# Side chain choices in a minibinder for a bacterial universal stress protein

The surface this binder covers on its target, a bacterial universal stress protein, centres on a strand near the C-terminus and extends to neighbouring helices, loops and the N-terminus. The 78-residue minibinder pairs one of its own strands with that strand and lays a helix alongside.

Target sequence: MFNKILVAYDGSDGAKLALEKVTELAKVTSTVLHLLAVGRIPEYAETVSETEEAREQARSYYSKIMEDAADHLKQRGLSAKIHIDFGKPADTILRIAEDLRVDLLVLGTHPHSALRRRVLGATADKVIDHAHCSVLVVRHAG

Starting binder sequence: RRRRPPPELIRRPDGTWEFEREGRRVPLEDAEQVGDALTYRLRLSPTEEVFAYAPIGEAASQQFGEFLISELEKLEAQ

Modelled complex:
Amino acid sequence: MFNKILVAYDGSDGAKLALEKVTELAKVTSTVLHLLAVGRIPEYAETVSETEEAREQARSYYSKIMEDAADHLKQRGLSAKIHIDFGKPADTILRIAEDLRVDLLVLGTHPHSALRRRVLGATADKVIDHAHCSVLVVRHAG
Amino acid sequence: RRRRPPPELIRRPDGTWEFEREGRRVPLEDAEQVGDALTYRLRLSPTEEVFAYAPIGEAASQQFGEFLISELEKLEAQ
């Protein structure tokens, strides 16, 4: 039984599809939903002040995306706890999943890596390799 | 009113894996066991697919199978 689910969400079509599948999964179980956006700090940010500015810009950007996602969930009778954090995507996702002790991680499609058999994308592959919980990757095929 | 039996995760003699419930068999594509977990792919519809990494343990696999079969049934009814 999934008691606590973390969805990595950036507002992309793949992330929206993943969120749709999670809403169906949450209807089957009594579950706590968490949404996570991972912001990157631009390499050009060289000072503490520039780094803080980049974080605030990213937080503002993702806050709007997450408000839309939260409204979407509310229309379906669901709510989620919102997280906006910073760092490398897979590492940050794994850290937050462990901190929250989630039992399911959900990710949308990462477009690329056509040379790999699974075609999951770099972030998803790394998450699967290191996750201590179940992982579901949702992809739009077409 | 009558509850359906939970789906079972089955490893076949040829090494492939499937979920099964009430005679319905759902083959899991590219299934590979990694420790006490299974990685696999499943196409839900012409436009949607999932990749899963999940424990093989009975409780976790039944819950995943329930979700996947439910999604397949919903999309087939569309």
């Amino acid at each position: 039984m999934f008691n606590k689910i973390l969805v990595a969400y950036d507002g992309s079509d793949g992330a929206k599809l993943a969120l749709e599948k999670v809403t169906e999964l949450a209807k089957v179980t009594s579950t706590v939903l968490h949404l996570l956006a991972v912001g990157r700090i631009p390499e050009y940010a060289e000072t503490v002040s520039e780094t803080e500015e980049a974080r605030e810009q990213a937080r503002s950007y993702y806050s709007k995306i997450m408000e839309d996602a939260a409204d979407h969930l509310k229309q379906r009778g669901l709510s989620a706890k919102i997280h906006i954090d910073f760092g490398k995507p897979a590492d940050t996702i794994l850290r937050i999943a462990e901190d929250l002790r989630v039992d399911l991680l959900v990710l949308g499609t990462h477009p690329h890596s056509a040379l790999r058999r699974r075609v999951l994308g770099a972030t998803a592959d790394k998450v699967i390799d290191h996750a201590h919980c179940s992982v579901l990757v949702v992809r739009h095929a077409g | 009113r009558r509850r359906r039996p939970p789906p079972e995760l089955i490893r076949r003699p040829d090494g492939t894996w499937e979920f099964e419930r009430e005679g319905r068999r759902v083959p899991l594509e590219d299934a590979e066991q990694v420790g006490d977990a299974l990685t696999y792919r499943l196409r839900l519809s012409p436009t949607e697919e999932v990749f899963a990494y999940a424990p093989i343990g009975e409780a976790a696999s039944q819950q995943f199978g329930e979700f996947l079969i439910s999604e397949l049934e919903k999309l087939e009814a569309q």

All structures and effects on binding here are computed rather than measured, so they may be mistaken. Each candidate is compared with the parent sequence, the best design so far, and a change is carried forward only if it is predicted to boost binding.

## E48->Y

Binder strand residue E48 touches target L17 and forms a salt bridge with K21. What happens with tyrosine here?

Predicted binding stays about the same. Y48 lies against target L17, K21 and V138, so the ring's contacts may make up for the lost charge pair.

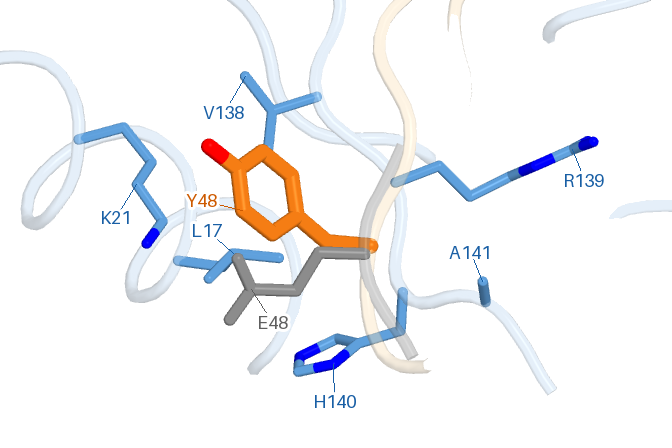
E48->Y, with the old side chain in gray, the new one in orange and target residues, including L17, K21 and V138, in blue. Here and below, any dashes link polar atoms that lie close in one sampled model; only those that persist from model to model count as bonds in the text.

## A54->I

Further along the binder strand, A54 just grazes target S134. How does the larger isoleucine fare?

It is predicted to diminish binding greatly. No reliable bound arrangement emerges, so there are no new contacts to read, but a branched side chain may simply lack room here.

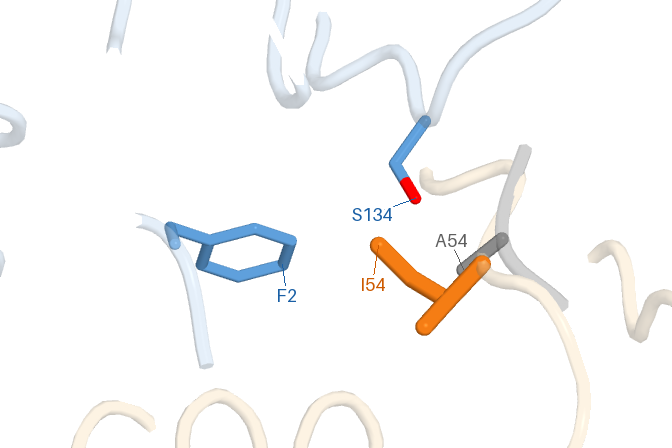
A54->I beside target F2 and S134.

## F51->K

Binder F51 rests against target L120 and R139, while its backbone hydrogen-bonds to that of V137. What does lysine do in its place?

This change is predicted to diminish binding. K51 keeps the backbone bond but trades the ring's contacts for one with target I128. A positive charge close to target R139 is a plausible cause.

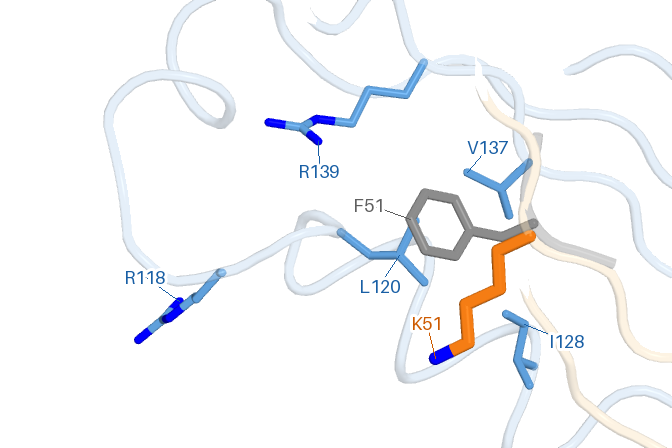
F51->K with target R118, L120, I128, V137 and R139.

## F64->P

From the binder helix, F64 reaches target F2, L104 and L136. What follows when it becomes proline?

The candidate is predicted to diminish binding sharply, and its placement on the target is uncertain. Proline removes the large hydrophobic ring and cannot donate a helical backbone hydrogen bond, and either could contribute.

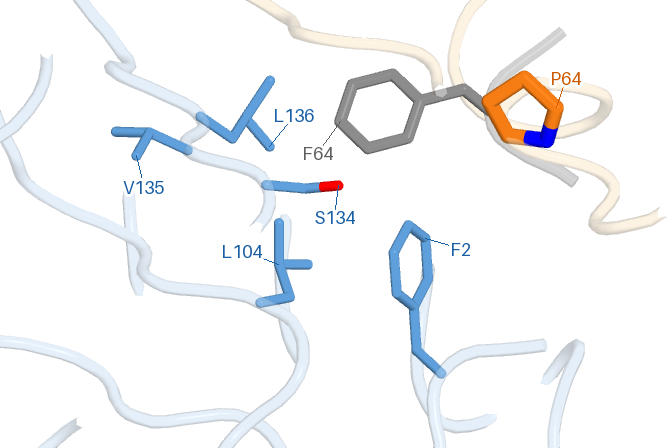
F64->P laid onto the earlier design's pose, near target F2, L104 and L136.

## F64->R

How does arginine compare with binder F64 at that same patch of target F2, L104 and L136?

Arginine is predicted to diminish binding. R64 forms a salt bridge with target D103 instead, and the binder shifts: its F67 leaves target L25 and meets M1, F2 and T29, while its Q63 no longer rests against M1 and F2. The new charge pair apparently cannot replace a ring seated among hydrophobic side chains.

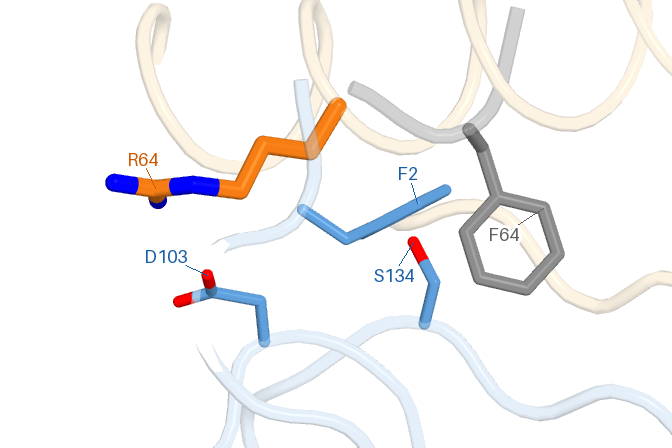
F64->R with the old binder laid onto the new pose, showing target F2, D103 and S134.

## R43->E

Binder R43, on another strand, only brushes target A141. Does reversing its charge with glutamate matter?

The prediction is essentially unchanged. E43 makes no lasting contact with the target, which suggests a position too peripheral for its charge to count.

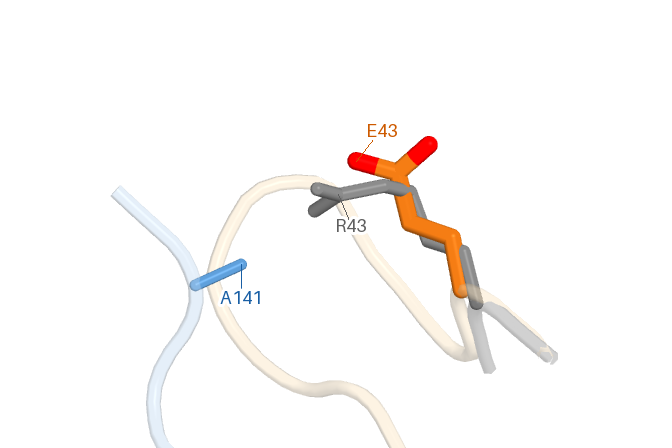
R43->E near target A141.

## E71->Y

On the binder helix, E71 forms a salt bridge with target K21 but also sits against the similarly charged E24. What is the effect of an uncharged tyrosine?

Tyrosine is predicted to diminish binding. Y71 touches target K21 and L25, but the salt bridge is gone, as is the one between binder K74 and target E24. This charge network seems worth more than the ring's contacts and any relief from repulsion.

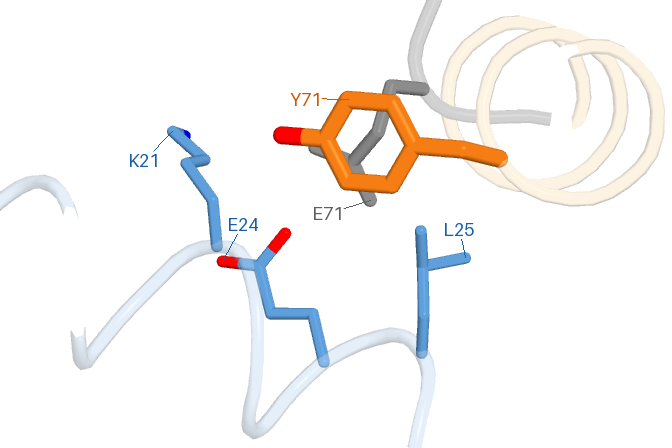
E71->Y with target K21, E24 and L25.

## Y53->K

Binder Y53 lies against target I128 and V135 and pairs with the V135 backbone. What does lysine bring to this strand position?

The change is predicted to boost binding, and it joins the parent sequence. K53 retains the strand pairing and the I128 contact, and adds hydrogen bonds to the backbone of target I128 and A131. Its flexible chain probably delivers the amino group to carbonyls left exposed where a target helix ends.

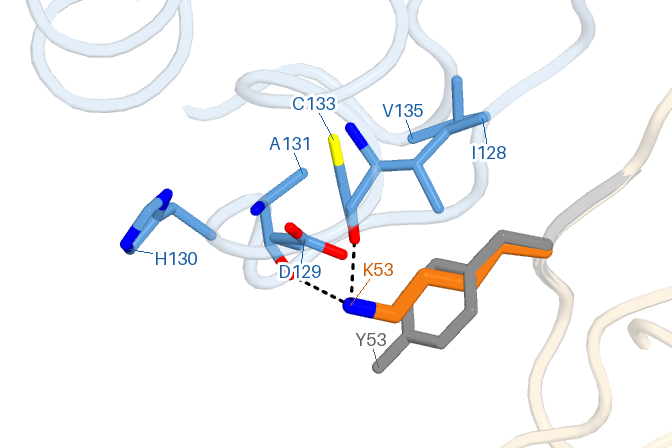
Y53->K among target I128, D129, A131 and V135.

## F51->E

With K53 in place, binder F51 touches target L120 and I128 and still bonds to the V137 backbone. How does glutamate perform there?

Computed binding holds about level. E51 keeps the I128 contact and backbone bond and forms a salt bridge with target R139. However, binder E49 loses its own bridge to R139, and E51 approaches the negative target D125, so gains and losses may cancel.

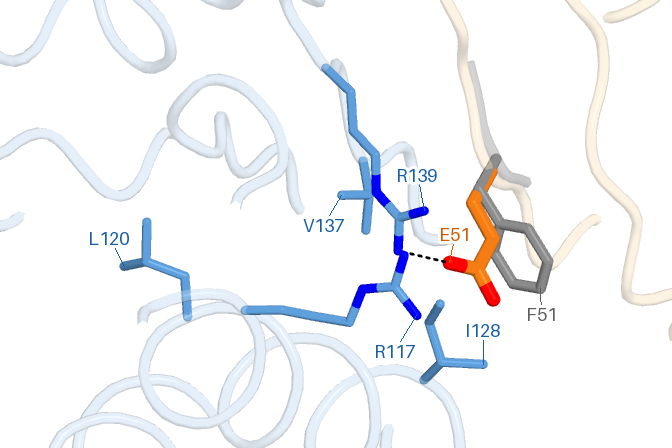
F51->E with target L120, I128, V137 and R139.

## T47->A

In a binder loop, T47 shares a backbone hydrogen bond with target A141. What if it is trimmed to alanine?

Little difference in binding is predicted. A47 makes the same bond, which does not involve the side chain.

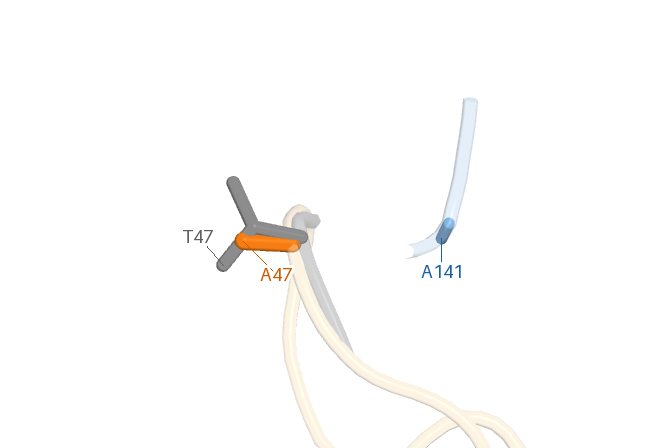
T47->A beside target A141.

## E58->S

Binder loop residue E58 has no persistent contact with the target. What comes of replacing it with serine?

Serine is predicted to boost binding, so the parent sequence now carries Y53->K/E58->S. S58 has no regular target partner either. Elsewhere, binder A60 meets target F2 and binder E71 settles against K21, while binder Q63 loses its hydrogen bond to the M1 backbone. The loop may influence how the helix sits, but the contacts do not clearly explain the gain.

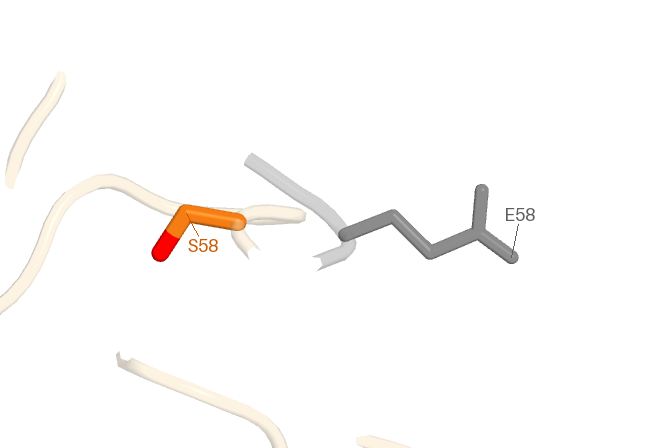
E58->S, with no target residue close enough to be drawn.

## K53->F

Binder K53 touches target I128 and hydrogen-bonds to the backbone of I128, A131 and V135. How does phenylalanine compare?

This candidate is predicted to diminish binding. F53 contacts target V135 and keeps the strand pairing, but its ring cannot make lysine's bonds to I128 and A131. Both aromatic residues tried here rank below lysine, which points to those bonds as its advantage.

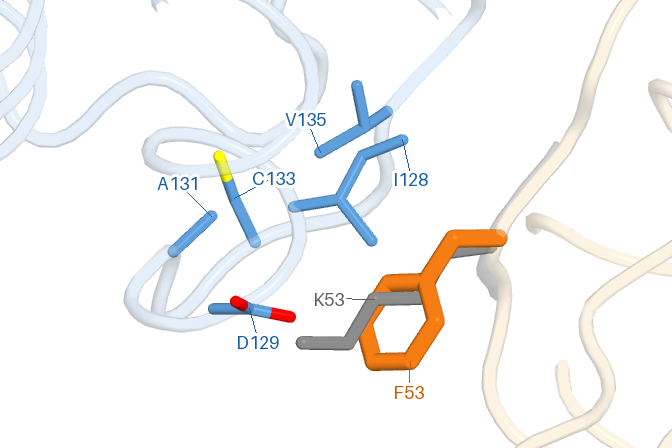
K53->F with target I128, A131 and V135.

## A54->N

Binder A54 makes only glancing contact with target S134. What does a polar asparagine do here?

It is predicted to diminish binding, even though N54 hydrogen-bonds to S134. Nearby contacts rearrange, with binder F64 leaving target S134 and meeting V135. Taken with the isoleucine result, this suggests that space at position 54 is tight.

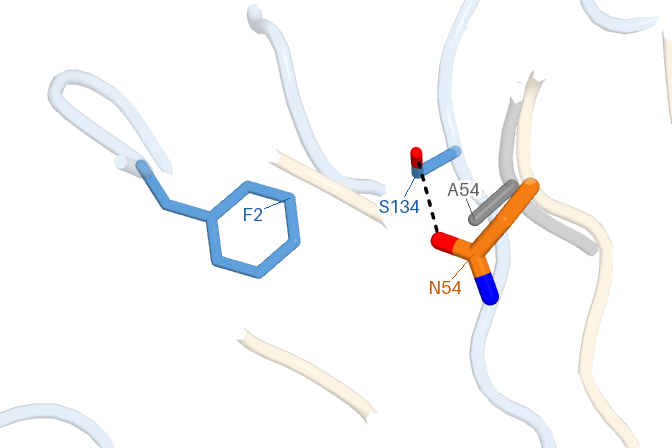
A54->N beside target F2 and S134.

## F51->I

In the current parent sequence, F51 meets target L120 and R139 and pairs with V137. What happens when isoleucine replaces the ring?

Binding is predicted to remain much the same. I51 nestles against target L120 and I128 and preserves the backbone bond. An aromatic ring thus appears dispensable: of the replacements tried, only the positive lysine ranks lower.

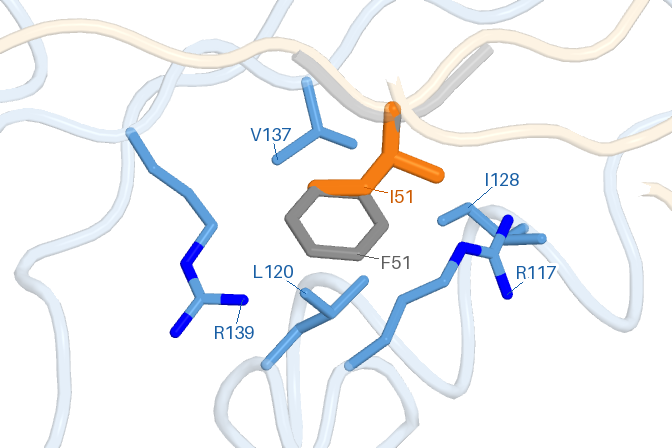
F51->I with target L120, I128, V137 and R139.

## T47->D

Binder T47 meets target A141 through the backbone. Does the negative charge of aspartate alter the picture?

The change is about neutral for predicted binding. D47 keeps the backbone bond, although binder E71 no longer leans on target K21. As with alanine, side chain identity seems to matter little here.

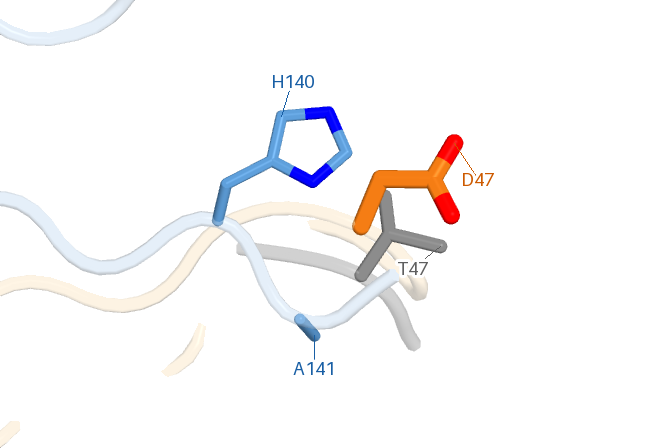
T47->D near target H140 and A141.

## F67->L

On the binder helix, F67 lies across target K21, E24 and L25. How does the smaller leucine fare?

Modelled binding hardly moves. L67 reaches the same target residues, so an aliphatic side chain appears sufficient to cover this face of the target helix.

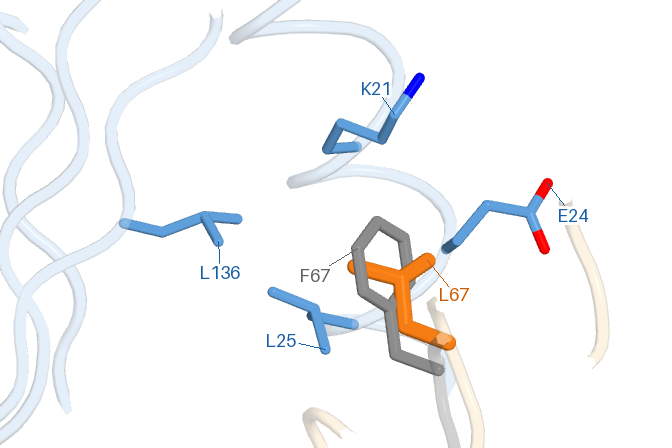
F67->L with target K21, E24, L25 and L136.

## K74->R

Binder K74 forms a salt bridge with target E24. What results when arginine supplies the positive charge?

No appreciable shift in binding is predicted. R74 loses the bridge and sits near the positive target K21, while binder E71 fits less closely against that lysine. The bridge from position 74 therefore seems to contribute little by itself.

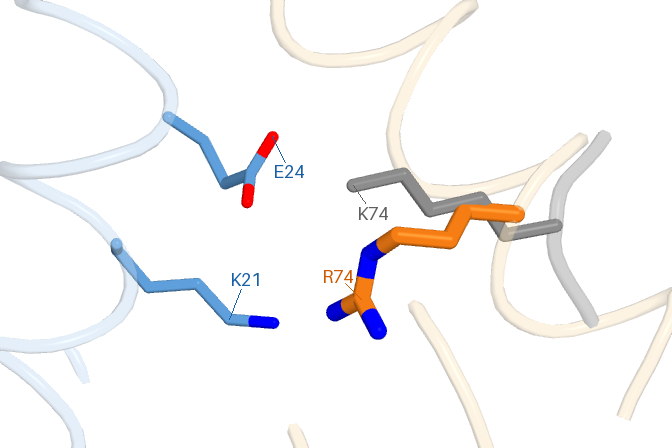
K74->R near target K21 and E24.

## Y53->K/E58->S

The best design overall carries Y53->K/E58->S. Together these changes are predicted to boost binding greatly over the start, and the interface is modelled with confidence.

Final binder sequence: RRRRPPPELIRRPDGTWEFEREGRRVPLEDAEQVGDALTYRLRLSPTEEVFAKAPIGSAASQQFGEFLISELEKLEAQ

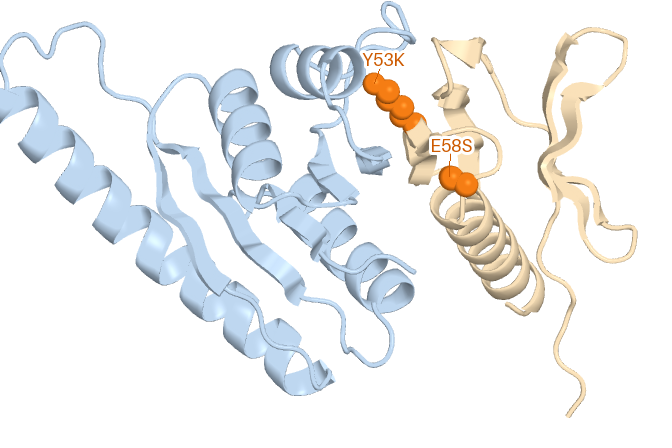
The whole final complex, with the target in pale blue, the binder in pale orange and the side chains of Y53->K/E58->S as orange spheres.

## What this target wants from a binder

The predictions favor a binder strand whose positions 49, 51 and 53 pair with the backbone of target R139, V137 and V135. Lysine is preferred to an aromatic ring at 53, where it reaches the backbone of target I128 and A131. Position 54 does best with a small alanine, while 51 accepts phenylalanine, isoleucine or glutamate.

On the binder helix, they favor a hydrophobic ring at 64 against target F2, L104 and L136, phenylalanine or leucine at 67, and glutamate at 71 to pair with target K21. Serine outranks glutamate at loop position 58 for unclear reasons, and binder positions 43, 47, 48 and 74 tolerate the changes tried. The predictions argue most strongly against isoleucine at 54 and proline at 64, and also against lysine at 51, asparagine at 54, arginine at 64 and tyrosine at 71.